# Designing a minibinder for an Lrp/AsnC family regulator

The target is an Lrp/AsnC family transcriptional regulator from Enterobacteriaceae.

Target sequence: MLDEKDKVLLRLIQDDCSISMRALGEKIGLTQTPCRERLISLTEKGYILGQVVLLNRMKLGLAMTGFVMIKMFEHAPDREDAMTAAFASMTEVIRLCRTAGEYDYILQVVAADTEDLSAVLTRLKSQAGTLCSFTTTMALEEIKNTTRLPLNFEESTPA

Starting binder sequence: GISFEELFEKFDKLYKEFKKSENEEQKQAAKELMKQFFALQEEYDRELHEIMEKSGGNGDKARELAKELQEEYAKKMKKVLDAIEEVMKEQ

Co-folded model of the target and the binder:
């Protein structure tokens, strides 16, 4: 279970993963060693998945992103497992979710331009079964794109 | 007839050749045909969705209509794909 110091650490590291152990410790009342041990423990318990840098896809030539909604009209679990494994292995697919409601899957894909995006869609279709429909919507503007989580562990106890 | 899976796999190979090509005239002609191929895919998806939506889902009648639609679009897609292949064979 997360204690109060763990909760503060998670909020802080999410905002700045380059913060020093000294600065983290000062904010929660620990010296560097016990602070580091807590972060190691949180990582081992799976609360912290890792650290990555955020890249500017526009400057790196990946100007297009699109959202692909898939409706399966026939469900075959083994085929769908193979399909989702193939989708997950494609580097152009940066998000893949099985969803409830009208669609069965929603994907986010990235590409250099509209032709590359269309080619990615064709490759997705080659992995899908014959009785499914694809609906694709291109993002005109990414107004917000964040990895931040709303970590509001009982905000009624600030002190 | 040829399946959608076979058509889409063949297209993927031709698209890879298209990206490698340095022949500007060949690339421009292939690009226009590829746009037609993409348009056919979008038309098929839209019509399939309509068939399945009007039938209330996965009925026998809807499946028959979807199969007929798939056969119709496979023929159209094959013609365009053959044209792409022809253009990509030229020097």
């Amino acid at each position: 279970m997360l204690d109060e110091k763990d909760k503060v650490l998670l909020r802080l590291i999410q905002d700045d993963c380059s913060i020093s152990m000294r600065a983290l410790g000062e904010k929660i009342g620990l010296t560097q060693t016990p602070c580091r041990e807590r972060l190691i423990s949180l990582t081992e318990k799976g609360y912290i998945l890792g650290q990555v840098v955020l890249l500017n896809r526009m400057k790196l030539g990946l100007a297009m992103t699109g959202f692909v909604m898939i409706k399966m009209f026939e469900h075959a679990p083994d085929r769908e497992d193979a399909m989702t494994a193939a989708f997950a292995s494609m580097t152009e697919v940066i998000r893949l979710c099985r969803t409830a409601g009208e669609y069965d899957y929603i994907l986010q894909v990235v590409a250099a331009d509209t032709e590359d995006l269309s080619a990615v869609l064709t490759r997705l279709k080659s992995q899908a079964g014959t009785l499914c429909s694809f609906t694709t919507t291109m993002a005109l503007e990414e107004i917000k794109n964040t990895t931040r989580l709303p970590l509001n562990f009982e905000e009624s106890t600030p002190a | 007839g040829i399946s959608f899976e076979e058509l889409f796999e063949k297209f993927d190979k031709l698209y890879k050749e298209f990206k490698k090509s340095e022949n500007e005239e060949q690339k421009q002609a292939a690009k226009e045909l590829m746009k037609q191929f993409f348009a056919l895919q979008e038309e098929y998806d839209r019509e399939l969705h309509e068939i399945m939506e009007k039938s209330g889902g996965n009925g026998d009648k809807a499946r028959e209509l979807a199969k007929e639609l798939q056969e119709e679009y496979a023929k159209k897609m094959k013609k365009v794909l053959d044209a792409i292949e022809e253009v990509m064979k030229e020097q």

Nothing here was measured; all structures and outcomes come from a structure prediction model.

## Along the target helix

Binder Tyr15 hydrogen-bonds to target Asp116, Phe38 rests on target Ser118 and Ala119, and Glu9 grazes target Ser126. What happens with p.Glu9Leu, p.Tyr15Phe and p.Phe38Met?

Prediction: The design is predicted to bind worse, so the starting sequence remains the reference, the best design so far and the basis for the next. No reliable pose emerges. Losing the tyrosine hydroxyl or the Phe38 ring may contribute.

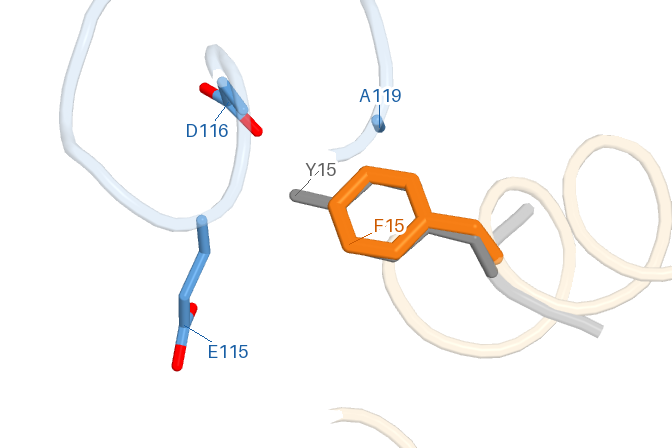
Binder p.Tyr15Phe near target Glu115, Asp116 and Ala119, with the old side chain gray, the new one orange and target residues blue. Only one of the repeated predictions is pictured each time, with dashes for its possible hydrogen bonds; a bond that most other predictions lack is treated as absent in the text.

Binder Glu5 only brushes target Ser126, while Phe4 and Ala62 have no consistent partner. How do p.Phe4Leu, p.Glu5Gln and p.Ala62Phe fare?

Prediction: Predicted binding is stronger, and this design becomes the reference. Gln5 hydrogen-bonds to the backbone of target Ser126, and Phe62 meets target Phe73, although binder Lys31 loses its salt bridge to target Glu115. An amide that can donate a hydrogen bond and a new aromatic pairing could both help.

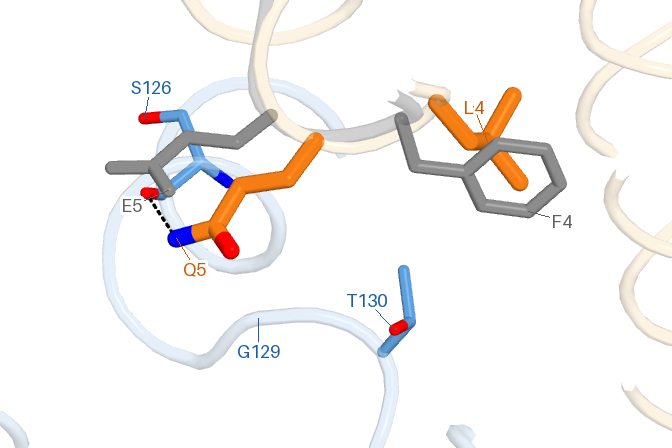
Binder p.Glu5Gln and p.Phe4Leu beside target Ser126, Gly129 and Thr130.

Binder Phe8 and Phe11 both lie against target Thr122, Phe38 covers target Glu115, Ser118 and Ala119, and Leu4 makes no lasting contact. What follows from p.Leu4Phe, p.Phe8Ile, p.Phe11Leu and p.Phe38Asn?

Prediction: This design is predicted to bind far worse and is dropped. It cannot be placed on the target with confidence, but the smaller side chains probably leave the target helix poorly covered.

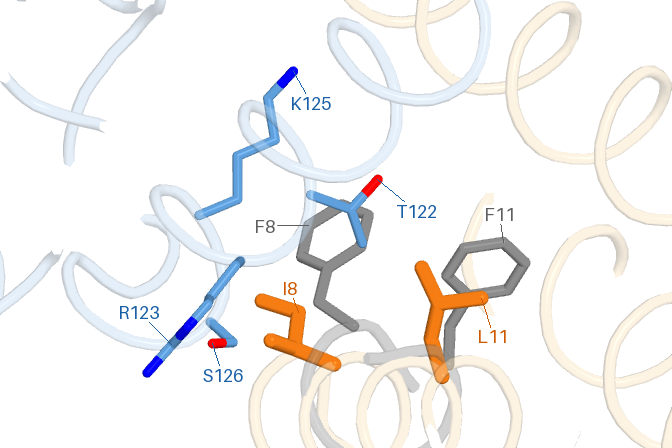
Binder p.Phe8Ile and p.Phe11Leu, overlaid on the reference pose, near target Thr122, Lys125 and Ser126.

## Around target Phe73 and Lys125

Binder Met52 touches target Phe73, while His49 has no regular partner. What do p.His49Arg and p.Met52Tyr do?

Prediction: The pair is predicted to bind better, and both substitutions carry forward. Tyr52 stays against target Phe73, and Arg49 skims target Phe73, Ser133 and Thr135. Binder Tyr44 and Asp45 gain hydrogen bonds to target Thr130 and Ser133, respectively. Ring-to-ring packing may help seat this binder helix, though neither substitution is tested alone.

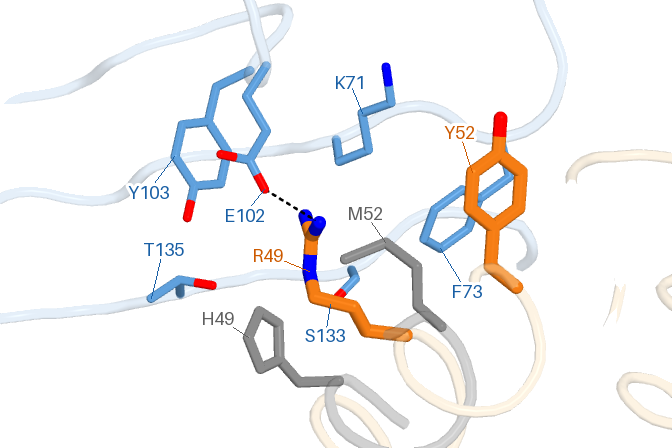
Binder p.His49Arg and p.Met52Tyr with target Phe73, Ser133 and Thr135.

Binder Gln41 hydrogen-bonds to target Thr122 and Lys125, Leu48 leans on target Phe73, and Lys78 has no stable contact. Do p.Gln41Ser, p.Leu48Ile and p.Lys78Leu change the picture?

Prediction: Predicted binding is about the same, and the reference stands. Ser41 keeps only the bond to target Lys125, and Ile48 still reaches target Phe73. Binder Arg63 loses its salt bridge to target Glu74, which suggests that this pairing is dispensable.

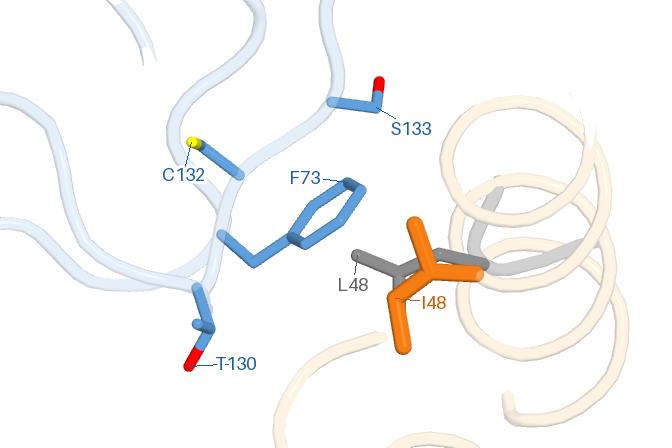
Binder p.Leu48Ile among target Phe73, Thr130, Cys132 and Ser133.

Binder Gln5 bonds to the backbone of target Ser126, while Lys31 and Asp45 form salt bridges with target Glu115 and Lys125, respectively. What comes of p.Gln5Asn, p.Lys31Met and p.Asp45Ser?

Prediction: Predicted binding is much weaker, and nothing is kept. Asn5 preserves the backbone bond, but neutral Met31 and Ser45 cannot form salt bridges. The lost charge pairing is a likely cause, even though binder Glu42 now pairs with target Lys125.

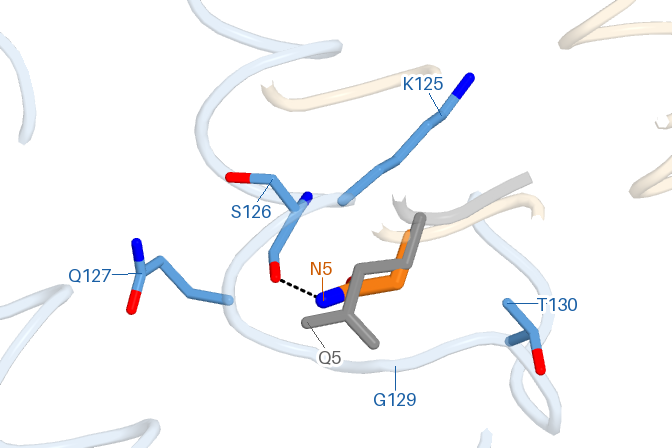
Binder p.Gln5Asn near target Lys125, Ser126 and Thr130.

Besides pairing with target Lys125, binder Asp45 touches target Phe134, while Arg49 sits loosely by target Phe73, Ser133 and Thr135. How does a design with p.Asp45Ser and p.Arg49Trp compare?

Prediction: It is predicted to bind far worse and is set aside. Trp49 spreads over target Lys71, Phe73, Glu102, Tyr103 and Ser133, but the salt bridge is gone. Both designs containing Ser45 fall sharply, pointing to a need for the carboxylate without clearing tryptophan of blame.

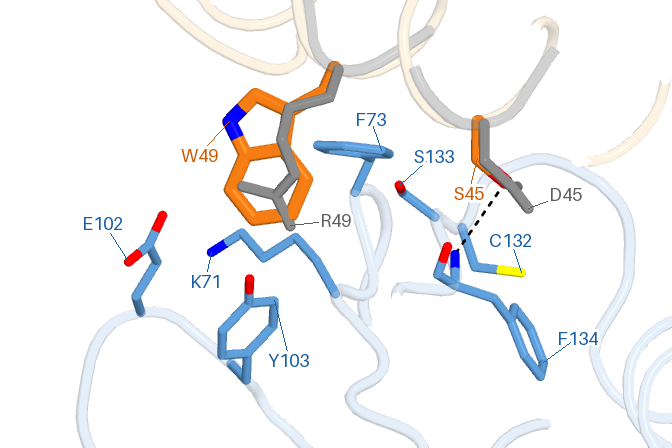
Binder p.Arg49Trp and p.Asp45Ser with target Phe73, Tyr103, Ser133 and Phe134.

## From target Glu115 to Ser126

Binder Phe8 lies across target Thr122, Lys125 and Ser126. Lys31 pairs with target Glu115, Leu48 touches target Phe73, and Glu25 has no steady partner. What is the effect of p.Phe8Tyr, p.Glu25Ala, p.Lys31Arg and p.Leu48Ile?

Prediction: The design is predicted to bind better and becomes the reference. The substituted positions keep the same contacts. Binder Phe18 and Met34 now close against target Glu115, while Tyr15 loses its bond to the backbone of target Asp116. Snugger packing may help, but the contacts do not reveal which substitution is responsible.

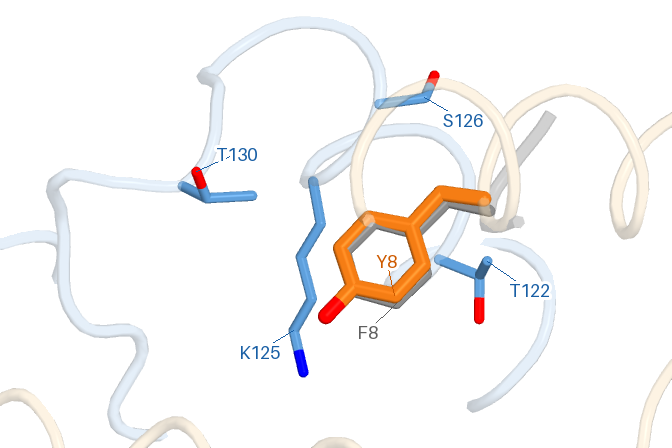
Binder p.Phe8Tyr beside target Thr122, Lys125, Ser126 and Thr130.

Binder Phe11 covers target Ala119 and Thr122. Tyr15 lies on target Glu115 and Ala119 and bonds to target Asp116, and Tyr52 meets target Phe73. Where do p.Phe11His, p.Tyr15Ala and p.Tyr52Lys lead?

Prediction: Much weaker binding is predicted, so the reference holds. His11 hydrogen-bonds to target Ser118 and Thr122, and Lys52 still touches target Phe73, but Ala15 hardly reaches target Ala119. The new polar bonds apparently cannot replace the lost hydrophobic packing.

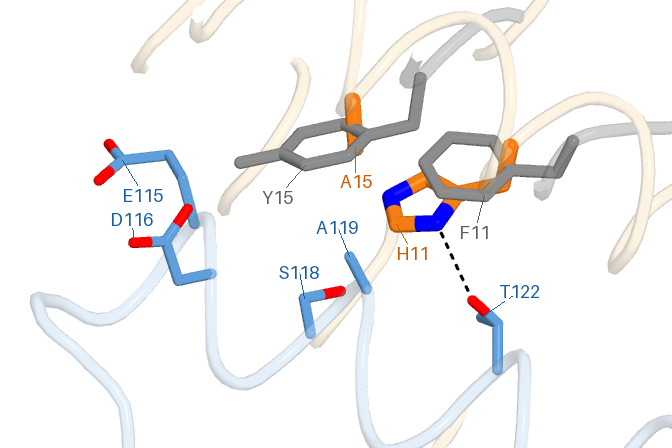
Binder p.Phe11His and p.Tyr15Ala facing target Asp116, Ser118, Ala119 and Thr122.

## Spanning the target helix and strand

Binder Phe18 and Arg31 contact target Glu115, Phe38 rests on target Ser118 and Ala119, and Arg49 now hydrogen-bonds to target Ser133 and Thr135. What about p.Phe18Met, p.Arg31Leu, p.Phe38Glu and p.Arg49Gln?

Prediction: Predicted binding is weaker, and the design is discarded. Met18 loses steady contact and Leu31 forms no salt bridge. Glu38 bonds to target Ser118 but leaves target Ala119, while Gln49 keeps the bond to target Ser133 and loses the other. These losses may add up.

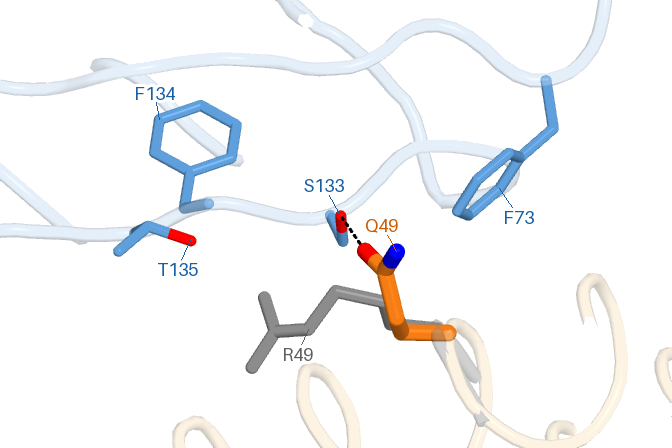
Binder p.Arg49Gln near target Phe73, Ser133, Phe134 and Thr135.

Binder Gln5 bonds to target Ser126, which Glu9 grazes, while Phe38 sits on the target helix and Arg49 bonds to the strand. What results from p.Gln5Asn, p.Glu9Gln, p.Phe38Leu and p.Arg49Trp?

Prediction: The design is predicted to bind far worse and is not kept. The binder shifts, taking Asn5 and Gln9 out of contact and moving Leu38 to target Ser133. Trp49 lands on target Leu117, Leu121, Thr136 and Met138. Its large ring may favor this greasy patch at the expense of the original fit.

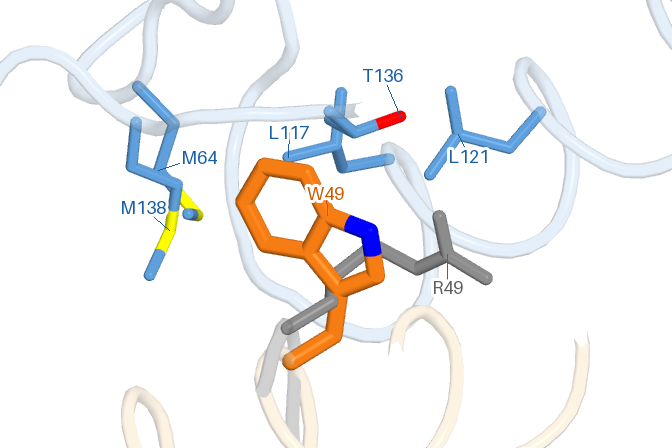
Binder p.Arg49Trp, with the reference overlaid on the new pose, near target Leu117, Leu121 and Met138.

Binder Gln5 hydrogen-bonds to the backbone of target Ser126, and Arg49 to target Ser133 and Thr135. How do p.Gln5Leu and p.Arg49Tyr perform?

Prediction: Predicted binding is essentially unchanged, and the reference stays. Leu5 touches target Ser126 without the bond. Tyr49 lies against target Lys71, Phe73 and Ser133 and bonds to target Glu102. Either the original bonds matter little, or the new contacts offset them.

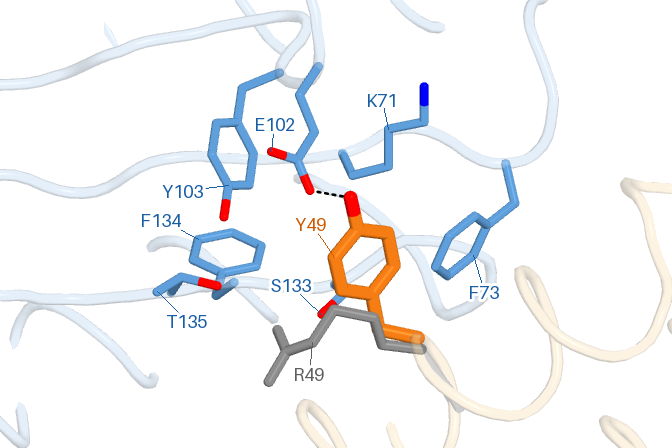
Binder p.Arg49Tyr among target Lys71, Phe73, Glu102 and Ser133.

Binder Tyr8, Phe11 and Phe38 cover the target helix from Ser118 to Ser126, and Asp12 pairs with target Arg123. What do p.Tyr8Leu, p.Phe11Val, p.Asp12Glu and p.Phe38Thr bring?

Prediction: Weaker binding is predicted, and none carries forward. Glu12 preserves the salt bridge, but Leu8 no longer reaches target Ser126, Val11 loses steady contact, and Thr38 only skims target Ser118. The smaller side chains seem too short to fill the interface.

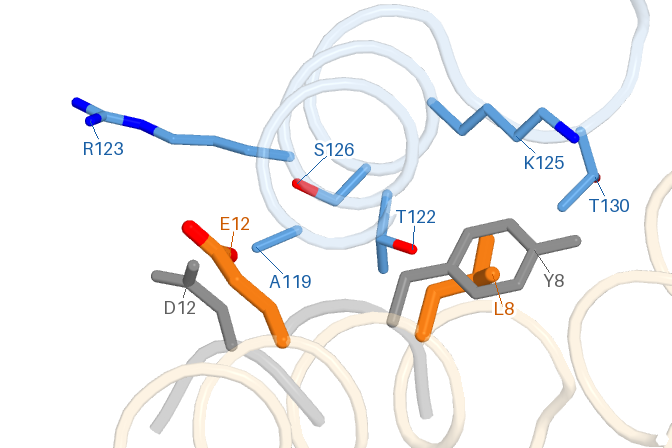
Binder p.Tyr8Leu and p.Asp12Glu beside target Thr122, Arg123, Lys125 and Ser126.

## At the target loops

Binder Tyr44 and Asn58 bond to the backbones of target Thr130 and Phe73, respectively. Gln41 bonds to target Thr122 and Lys125, and Arg49 to the target strand. What happens with p.Gln41Thr, p.Tyr44His, p.Arg49Tyr and p.Asn58Arg?

Prediction: This design is predicted to bind worse and is dropped. Arg58 adds bonds to target Met72 and His75, but Thr41 lets go of target Thr122 and His44 scarcely reaches target Thr130. Tyr49 and a shorter residue at position 41 appear tolerated in earlier designs, so His44 or Arg58 may be responsible.

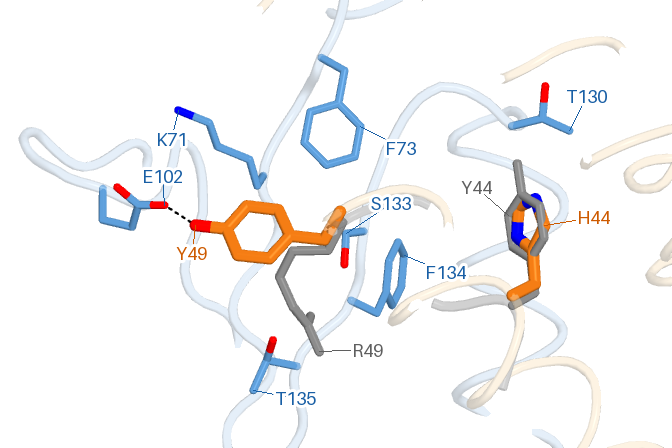
Binder p.Arg49Tyr and p.Tyr44His with target Phe73, Glu102, Thr130 and Ser133.

Binder Phe62 nestles against target Phe73 and Leu131, while Glu9 brushes target Ser126. How do p.Glu9Asn and p.Phe62Tyr compare with the reference?

Prediction: Predicted binding is weaker, so neither is kept. Asn9 gains a bond to target Ser126, but Tyr62 loses target Leu131. Binder Tyr44 and Asp45 also lose their bonds to the backbones of target Thr130 and Phe134. The added hydroxyl may fit poorly in this hydrophobic spot.

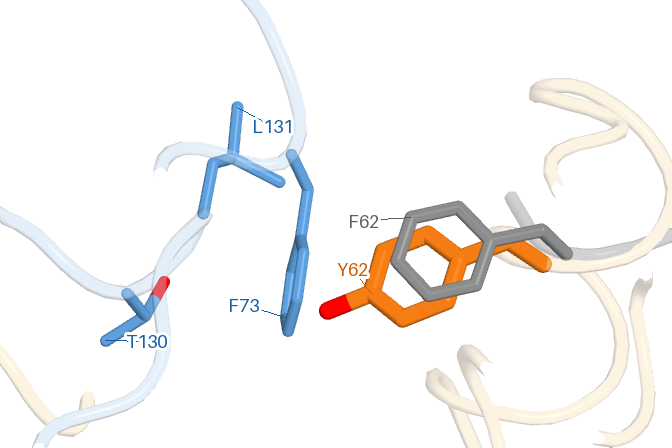
Binder p.Phe62Tyr next to target Phe73, Thr130 and Leu131.

## The whole interface

The best design is predicted to bind far better than the start. It carries p.Phe4Leu, p.Glu5Gln, p.Phe8Tyr, p.Glu25Ala, p.Lys31Arg, p.Leu48Ile, p.His49Arg, p.Met52Tyr and p.Ala62Phe.

Final binder sequence: GISLQELYEKFDKLYKEFKKSENEAQKQAARELMKQFFALQEEYDREIREIYEKSGGNGDKFRELAKELQEEYAKKMKKVLDAIEEVMKEQ

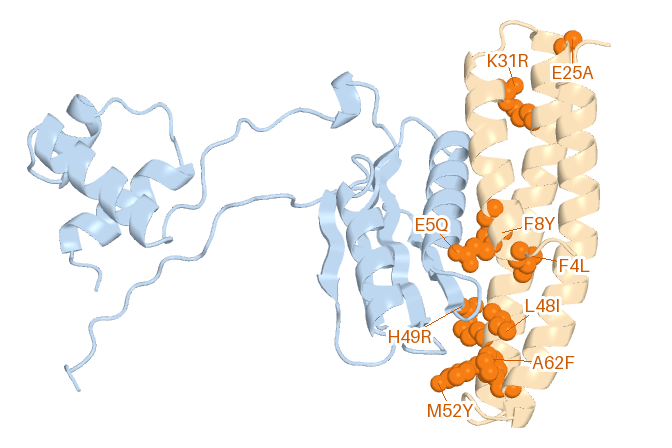
The final complex, with the target pale blue, the binder pale orange and side chains that differ from the start as orange spheres.

Because substitutions always come in groups, the role of each position is an inference. Along the target helix, the predictions favor large aromatic binder residues: Tyr8 or Phe8, Phe11, Phe38, and Tyr15 with its hydroxyl for target Asp116. Around target Phe73, they favor hydrophobic packing from binder Ile48 or Leu48, Tyr52 and Phe62.

They also favor complementary charges, above all binder Asp45 opposite target Lys125, along with arginine or lysine at binder position 31 opposite target Glu115. Binder Tyr44 supplies a hydrogen bond to target Thr130. Binder Gln5 and Arg49 suit their sites, though leucine and tyrosine together do about as well.

The predictions argue against shrinking the aromatic side chains on the target helix, neutralizing those two salt bridges, or placing tryptophan at binder position 49 or tyrosine at 62. Extra hydrogen bonds do not rescue designs that give up this packing and charge pairing.